# Mutational analysis of a minibinder against FMN-dependent NADH:quinone oxidoreductase

The target is an FMN-dependent NADH:quinone oxidoreductase from the bacterial candidate phyla.

Target sequence: MKKVLHIVASPRGAQSRTLRIAAALLEKIKKTHGEIALDTLDLFAEKLPEMNITRVKGKYMLMSGQELSGDAVAAWEEIKAHIARFLAADIIVISTPMWNFGIPYKLKHYIDIVWQPGFMFKYTENGPVGLAAGRKVYVVSTRGGDYTVGTPAEAYDQIVPYLKTVLGWAGITDLNFISGQPMDANSEEGREAKIKAAISAAEKLA

Starting binder sequence: SKEKMYKAMFREFRDDVYELGTPEFDADTLRVLIRFAREALAYLPDNPELKKILAELEKKLEEVESQ

In silico complex, binder last:
Amino acid sequence: MKKVLHIVASPRGAQSRTLRIAAALLEKIKKTHGEIALDTLDLFAEKLPEMNITRVKGKYMLMSGQELSGDAVAAWEEIKAHIARFLAADIIVISTPMWNFGIPYKLKHYIDIVWQPGFMFKYTENGPVGLAAGRKVYVVSTRGGDYTVGTPAEAYDQIVPYLKTVLGWAGITDLNFISGQPMDANSEEGREAKIKAAISAAEKLA
Amino acid sequence: SKEKMYKAMFREFRDDVYELGTPEFDADTLRVLIRFAREALAYLPDNPELKKILAELEKKLEEVESQ
């Protein structure tokens, strides 16, 4: 049974166009793989741990080959739990709008607590090595403007290049982007057509 | 090589230390960071930025422990 983690980085819930596309993708994933174990992580409902001084202390205990001790033990249980939750998935679906050309702050916060040395990647004598290889990732987003390759705004997209970099650092090479854009159409029919095209693209990838 | 590995690890360490600032660290945290910096110095003995950060951490630990 495939384990699927759906990371939701949108505060809009049921009103989100991104989540509508993601729902269609998840239905296709179920058809392709049969029974799945779906784990939904709503980043705006979750209280994520902070990367504070105690958590940095624990980070360098671990990087120095020490066991965690003192207040770093409890601080790192939350971080380890989020890392374990990510690494337990065979398939990850990330649903994210575009905020200020990039990912929302809650998704960046989640990445910062999960992308820890020794857990998501490691430093070696032959360079860094990702520890999350073999997972399939889908990124579903919607954008007001059109950031497609060949458009005037192409270079402003900071979702795709950023997520390629951080997911690639973790060793993830099976990375699929599905974008509903533009959503600033002059008509509901135009927006609906773009959503349907994104759903069709998602169904081809899954 | 261990030198290549510690160069990459030091880059991350440097950014963490500069972001959080040494005035925020208690003695226990300072000892952990100093231990890492000393390990890195064994493989990066000519890195002037590492030497500077280590000296700053050591000076801060002396200040904290003198009270």
């Amino acid at each position: 049974m495939k384990k699927v983690l759906h990371i939701v980085a949108s505060p809009r819930g049921a009103q989100s166009r991104t989540l509508r596309i993601a729902a269609a993708l998840l239905e296709k994933i179920k058809k392709t793989h049969g029974e799945i174990a779906l784990d939904t992580l709503d980043l705006f409902a979750e209280k994520l741990p902070e990367m504070n001084i105690t958590r940095v202390k624990g980070k360098y205990m671990l990087m120095s080959g020490q066991e965690l001790s003192g207040d770093a033990v409890a601080a790192w249980e939350e971080i380890k739990a989020h890392i374990a939750r990510f690494l337990a998935a065979d398939i990850i679906v990330i649903s994210t709008p575009m905020w200020n050309f990039g990912i929302p702050y809650k998704l960046k916060h989640y990445i910062d607590i999960v992308w820890q040395p020794g857990f998501m990647f490691k430093y070696t004598e032959n360079g860094p090595v990702g520890l999350a290889a073999g997972r399939k990732v889908y990124v579903v987003s919607t954008r007001g403007g059109d950031y497609t390759v060949g458009t005037p705004a192409e270079a402003y997209d900071q979702i795709v290049p950023y997520l390629k970099t951080v997911l690639g650092w973790a060793g993830i090479t099976d990375l699929n982007f599905i974008s509903g854009q533009p959503m600033d159409a002059n008509s509901e029919e135009g927006r609906e057509a773009k959503i349907k095209a994104a759903i069709s693209a998602a169904e081809k990838l899954a | 090589s261990k030198e290549k590995m510690y160069k990459a690890m030091f880059r991350e360490f440097r950014d963490d230390v500069y972001e959080l600032g040494t005035p925020e660290f208690d003695a226990d945290t300072l000892r952990v960071l100093i231990r890492f910096a000393r390990e890195a110095l064994a493989y990066l003995p000519d890195n002037p930025e590492l030497k500077k950060i280590l000296a700053e951490l050591e000076k801060k630990l002396e200040e904290v422990e003198s009270q």

Every structure and effect described here comes from computational prediction rather than measurement.

## 1. R35N/E39Q

R35N/E39Q is likely an improvement in predicted binding. In binder helix 2, Arg35 rests against target Gln66, which Asn35 only grazes. Glu39 hardly reaches target Ser64, whereas Gln39 lies against it and hydrogen-bonds to its backbone. The amide supplies a donor that the carboxylate lacks, a plausible source of the gain, although neither mutation is tested alone. Both are carried forward.

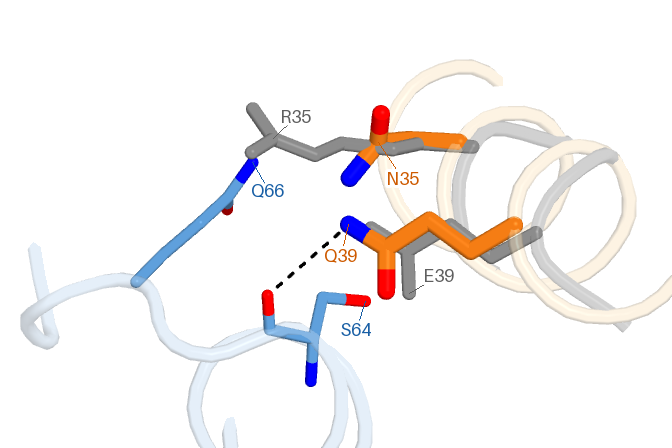
R35N/E39Q beside target Ser64 and Gln66, with old side chains in gray, new ones in orange and target residues in blue. Each close-up shows one of several predicted models, with close polar atoms joined by dashes; the description keeps to bonds found in a majority of the models.

## 2. K4D/A8L

The K4D/A8L variant is predicted to bind about as well as the best design so far. In binder helix 1, Asp4 gives up the glancing contacts of Lys4 with the target loop from Glu125 to Gly127. Leu8, like Ala8, meets target Tyr123, so its added bulk finds no new partner. Neither mutation is kept.

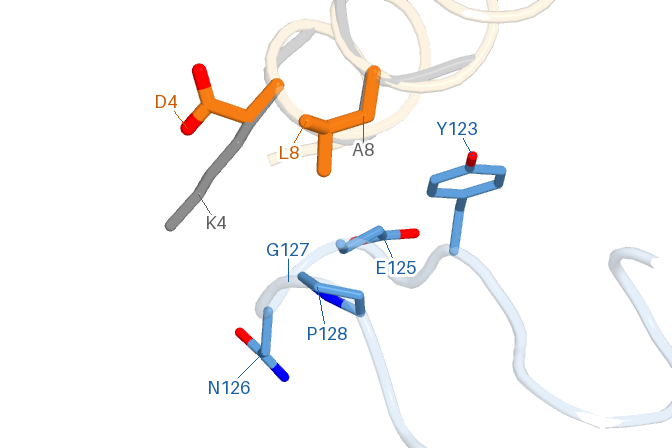
K4D/A8L with target Tyr123, Glu125, Asn126, Gly127 and Pro128.

## 3. K4A

For K4A, the computed effect on binding is neutral. Alanine also lets go of the target loop, while binder Met5 gains contact with target Glu125 and binder Glu24 slips off target Ile53. Together with the preceding variant, this suggests that the lysine contributes little despite the acidic residue nearby. Lys4 stays.

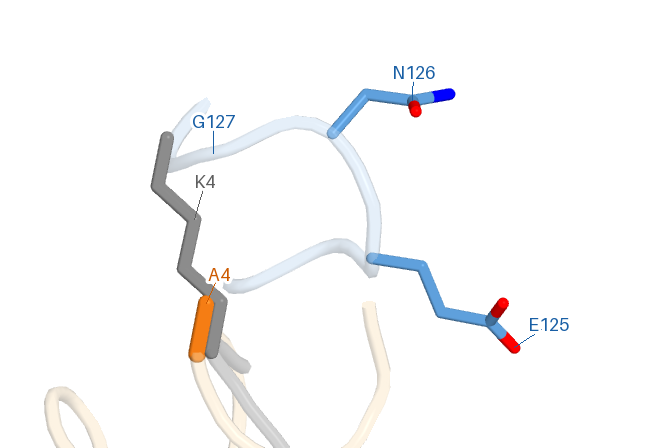
K4A beside target Glu125, Asn126 and Gly127.

## 4. F25Y

After F25Y, the predicted affinity for the target is about the same. In the loop between binder helices 1 and 2, either aromatic ring sits against target Ile53. The added hydroxyl seems to offer nothing to this aliphatic partner, and the mutation is not adopted.

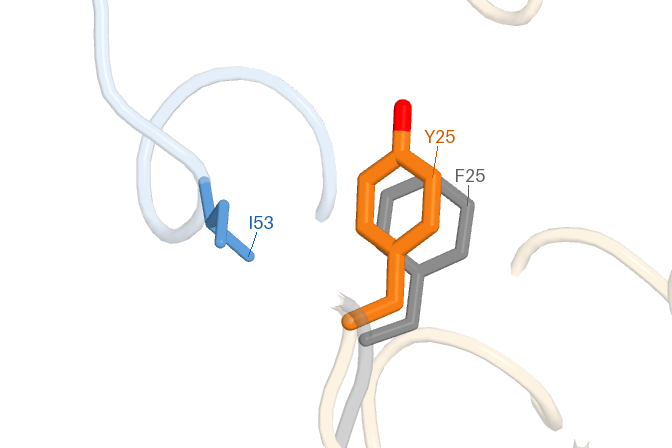
F25Y beside target Ile53.

## 5. M5Y

With M5Y, the design is predicted to be a far poorer binder than the best design so far. Met5 in binder helix 1 lies against target Tyr123 and Thr124. Tyr5 keeps both and adds target Glu125, so the contacts do not explain the drop. A rigid ring may fit here less easily than flexible methionine, which is retained.

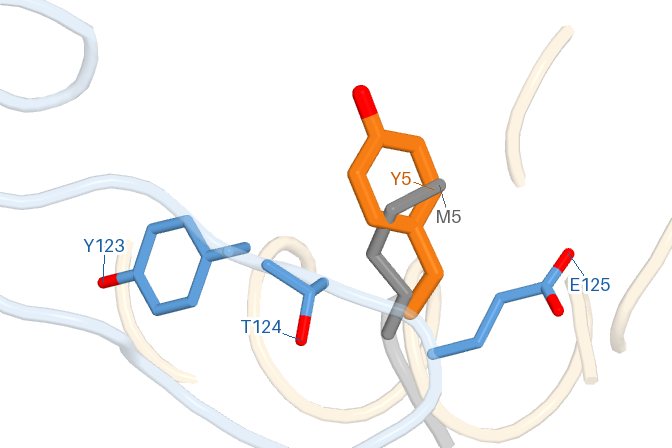
M5Y with target Tyr123, Thr124 and Glu125.

## 6. K2F/A8V

K2F/A8V is expected to weaken binding. Both helix 1 positions keep their target partners, Glu125 and Tyr123 respectively, but binder Glu12 loses its packing against that tyrosine. Phenylalanine may suit an acidic neighbor less well than lysine does, and β-branched valine is generally less comfortable in a helix than alanine. The two effects cannot be separated, and the pair is dropped.

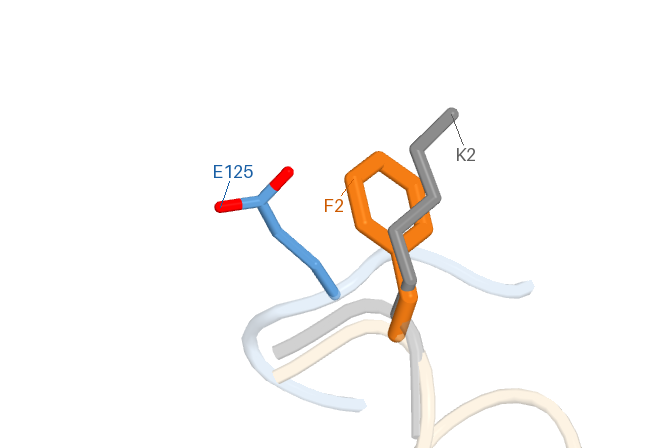
K2F beside target Glu125.

## 7. E12W/F25L

E12W/F25L is likely a large setback for modelled binding. Glu12 in binder helix 1 forms a salt bridge with target Lys59 and a hydrogen bond with target Tyr123. Trp12 keeps a bond to Tyr123 and reaches target Tyr60, Pro117 and Phe121, but forfeits the salt bridge. In the binder loop, Leu25 still meets target Ile53, while Glu24 loses it. The missing charge pair may outweigh the added nonpolar contact, though Leu25 could share the blame. Neither mutation is kept.

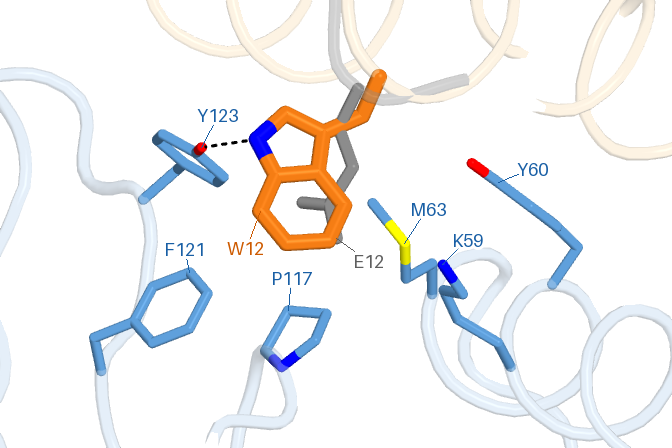
E12W among target Lys59, Tyr60, Met63, Pro117, Phe121 and Tyr123.

## 8. D16E

The D16E variant binds the target about as well in the prediction. Either acid at this helix 1 position pairs with target Lys59 and hydrogen-bonds to target Tyr60. The longer Glu16 also reaches target Val56, while the backbone hydrogen bond between binder Phe13 and target Tyr60 disappears. Preserving the carboxylate probably explains the tolerance. Asp16 stays.

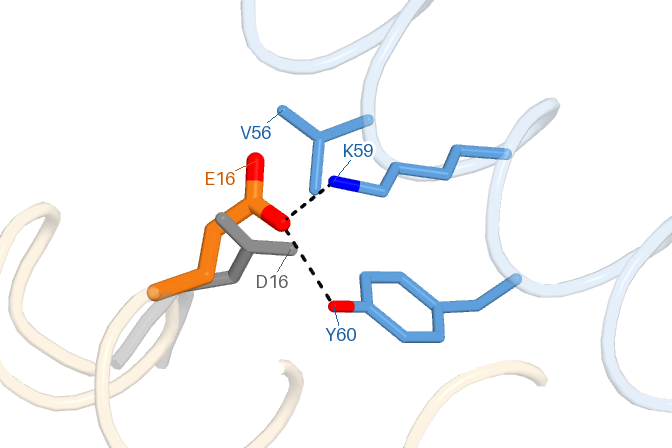
D16E with target Val56, Lys59 and Tyr60.

## 9. M9G

For M9G, the computed effect on binding is strongly unfavorable. Met9 in binder helix 1 spans target Met63 and Tyr123, linking the helical and strand portions of the site. Gly9 merely brushes the tyrosine, and binder Glu24 also loses target Ile53. Removing the side chain probably leaves a hydrophobic gap, and glycine may loosen the helix as well. Met9 is retained.

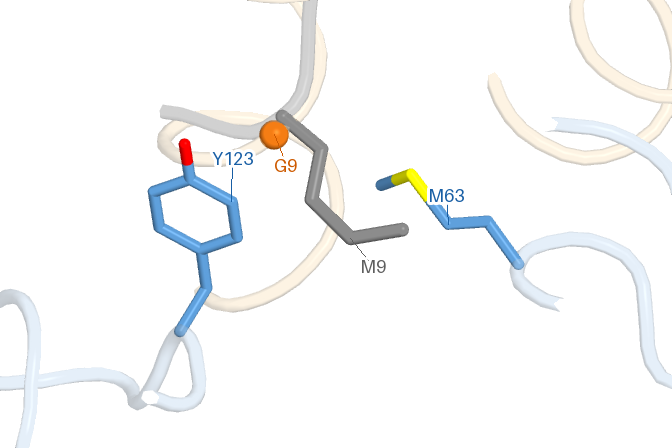
M9G with target Met63 and Tyr123.

## 10. L20M/N35L

After L20M/N35L, the modelled affinity is essentially unchanged. Met20 in binder helix 1 adds target Ile53 to the Val56 contact that leucine makes. Leu35 in helix 2 settles against target Ser64 and Gln66, which asparagine only skims, though these polar partners may offer a leucine little. The extra packing brings no evident net benefit, and the pair is set aside.

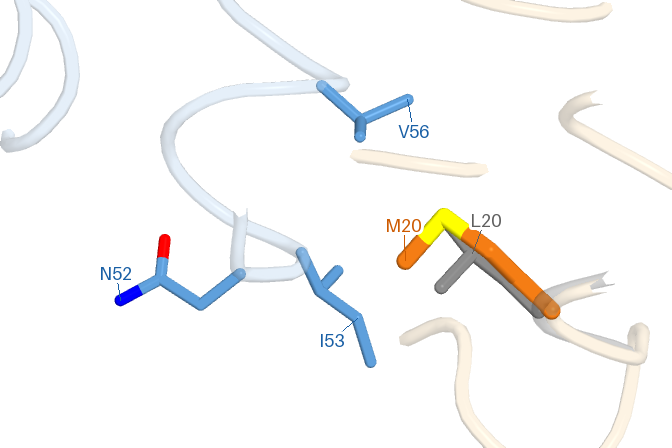
L20M with target Asn52, Ile53 and Val56.

## 11. E24N

With E24N, the design is predicted to be a better binder than the best design so far. Glu24 in the binder loop leans on target Ile53, whereas the shorter Asn24 scarcely reaches it. No new contact accounts for the gain, but taking a charge away from a hydrophobic surface may lower the cost of shedding water. E24N is carried forward.

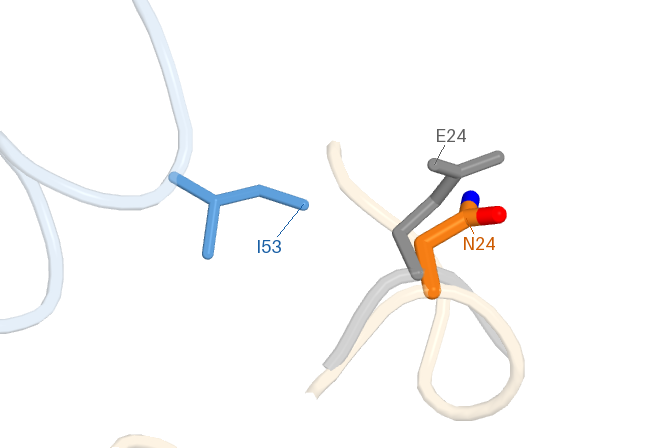
E24N beside target Ile53.

## 12. A8M/E19A/L33F

A8M/E19A/L33F is expected to improve binding. Met8 in binder helix 1 keeps the alanine's contact with target Tyr123 and extends to target Gly127 and Pro128. In helix 2, Leu33 meets only target Tyr60, while Phe33 also covers target Val56 and Lys57. Binder Asp16 gains Val56 too, and binder position 19 has no lasting target contact in either form. Broader packing from both helices is a reasonable explanation, although no single mutation can be credited. All three are carried forward.

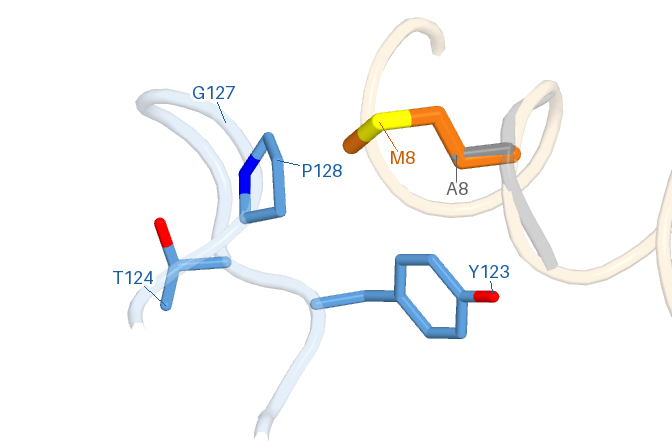
A8M with target Tyr123, Thr124, Gly127 and Pro128.

## 13. F25D

F25D is likely a setback for predicted binding. Asp25 abandons the contact that the loop phenylalanine makes with target Ile53. The loss spreads, as binder Asp16, Leu20 and Phe33 part from target Val56, Ile53 and Lys57, respectively. Since tyrosine is tolerated here, a large, mostly nonpolar side chain appears to help seat this end of the interface. Phe25 stays.

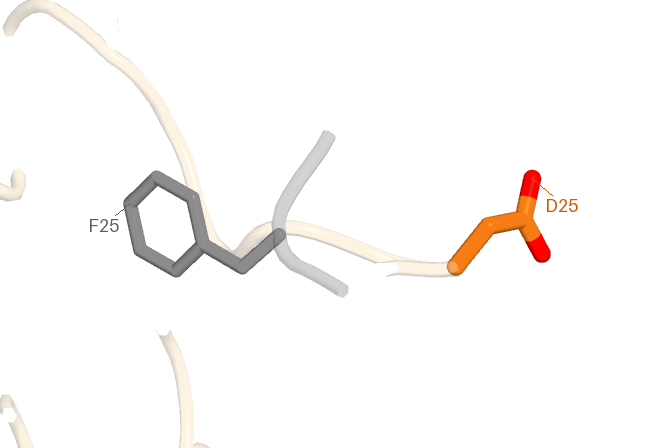
F25D with the old binder laid onto the new pose and no target residue near enough to draw.

## 14. K2R/M9V/V32D

The K2R/M9V/V32D variant is computed to bind the target far worse. Binder Arg2 gains a salt bridge with target Glu125, but Val9 falls short of target Met63. In helix 2, Val32 lies against target Lys57, Tyr60 and Met61; Asp32 pairs with the lysine and keeps the methionine but loses the tyrosine. Binder Glu12, Phe33 and Phe36 also shed packing contacts. The new salt bridges apparently cannot replace the lost nonpolar fit, although each mutation's share is unknown. None is kept.

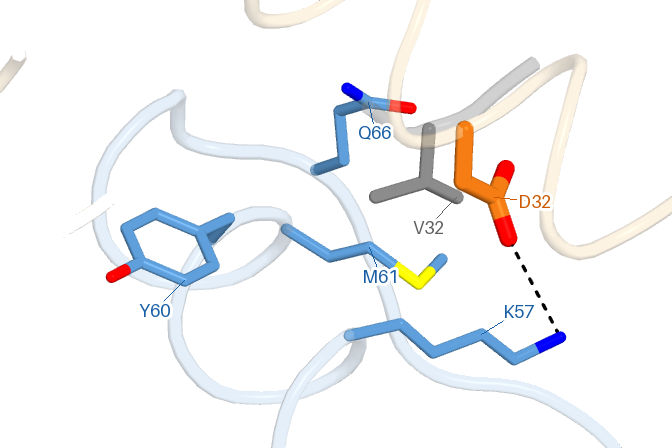
V32D with target Lys57, Tyr60, Met61 and Gln66.

## 15. S1Q/K4I/E12K

For S1Q/K4I/E12K, the predicted effect on binding is unfavorable. At the binder's N-terminus, Gln1 loses the main-chain hydrogen bond between Ser1 and target Glu125, and Ile4 remains peripheral. Lys12 puts a positive charge beside target Lys59 in place of the salt bridge and drops the hydrogen bonds to target Tyr60 and Tyr123. Binder Thr29 and Phe36 lose some packing as well. Repulsion is a plausible cause, though it is not isolated, and the variant is discarded.

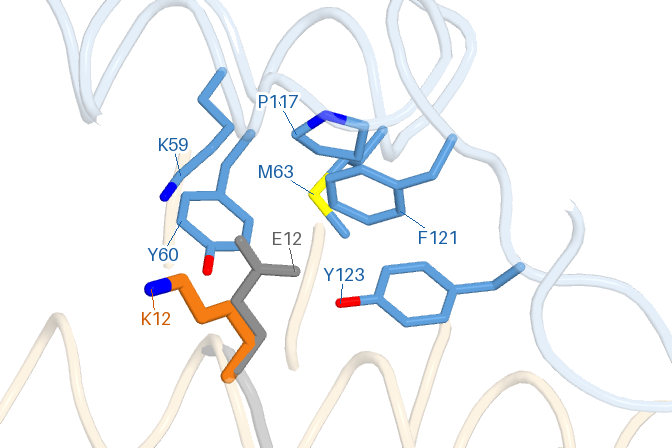
E12K among target Lys59, Tyr60, Met63, Pro117, Phe121 and Tyr123.

## 16. E12F/F36R

After E12F/F36R, the computed affinity is much lower. Binder Phe12 rests on target Tyr123 but makes none of the glutamate's polar interactions. In helix 2, Arg36 keeps the phenylalanine's contacts with target Tyr60 and Met63 and hydrogen-bonds to the Met63 backbone, yet brings a charge to a largely nonpolar patch. Among other shifts, binder Met8 trades target Gly127 for Trp169, and binder Phe33 leaves target Lys57. Either mutation could be responsible, and neither is kept.

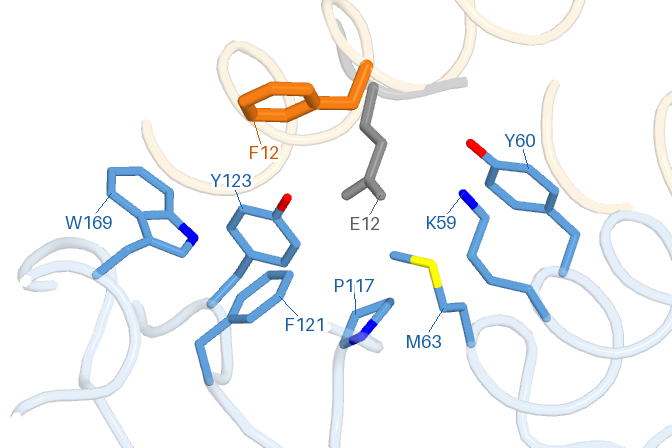
E12F among target Lys59, Tyr60, Met63, Phe121, Tyr123 and Trp169.

## 17. K4A/E12R

With K4A/E12R, the design is predicted to be a poorer binder than the best design so far. Binder Ala4 again leaves the target loop. Arg12 preserves the hydrogen bonds to target Tyr60 and Tyr123 and reaches target Met63 and Phe121, but sets a like charge near target Lys59. Because K4A alone is neutral in an earlier background, the charge reversal is the more probable cause. The pair is not adopted.

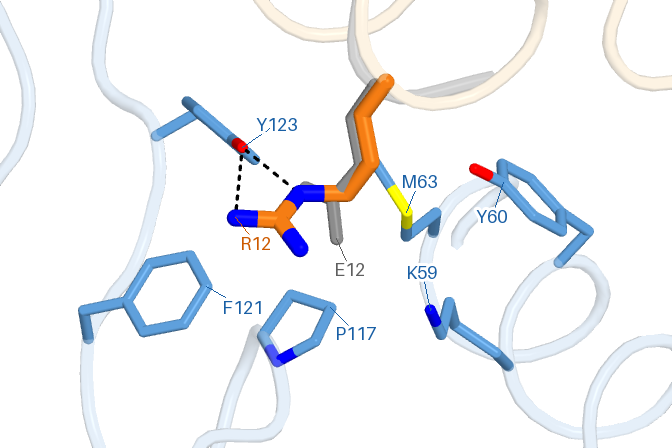
E12R among target Lys59, Tyr60, Met63, Pro117, Phe121 and Tyr123.

## Final design and target preferences

The best design overall is variant 12, which carries A8M/E19A/E24N/L33F/R35N/E39Q relative to the start. It is predicted to bind far better than the starting binder, and its interface is modelled with confidence.

Final binder sequence: SKEKMYKMMFREFRDDVYALGTPNFDADTLRVFINFARQALAYLPDNPELKKILAELEKKLEEVESQ

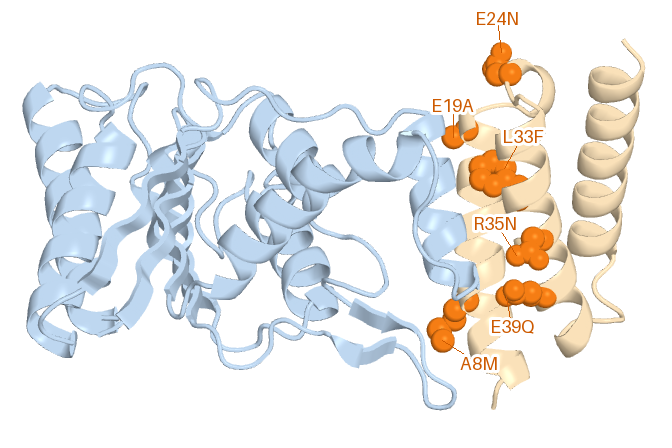
The final complex, with the target in pale blue, the binder in pale orange and side chains that differ from the start as orange spheres.

The predictions favor a binder that covers two adjoining target surfaces with nonpolar side chains. Around target Tyr123, flexible methionines suit binder positions 5, 8 and 9, with Met9 also reaching target Met63. Along the target helix bearing Ile53, Val56 and Tyr60, the packing comes mainly from binder Phe13, Leu20, Thr29, Val32, Phe33 and Phe36, together with an aromatic ring at position 25.

The favored polar contacts are specific. Binder Glu12 and either acid at position 16 pair with target Lys59 and hydrogen-bond to the target tyrosines. At the edges, the preferred designs have neutral Asn24 near target Ile53 and Gln39 bonded to the backbone of target Ser64, while binder position 4 appears permissive.

The predictions argue against tyrosine at binder position 5, glycine at 9 and aspartate at 25. Every variant that replaces Glu12 with a basic or aromatic residue, or puts a charge at 32 or 36, also fares worse, though always alongside other mutations. Added contacts alone are a poor guide: the modelled gains come in designs that keep both the nonpolar packing and the acids facing target Lys59.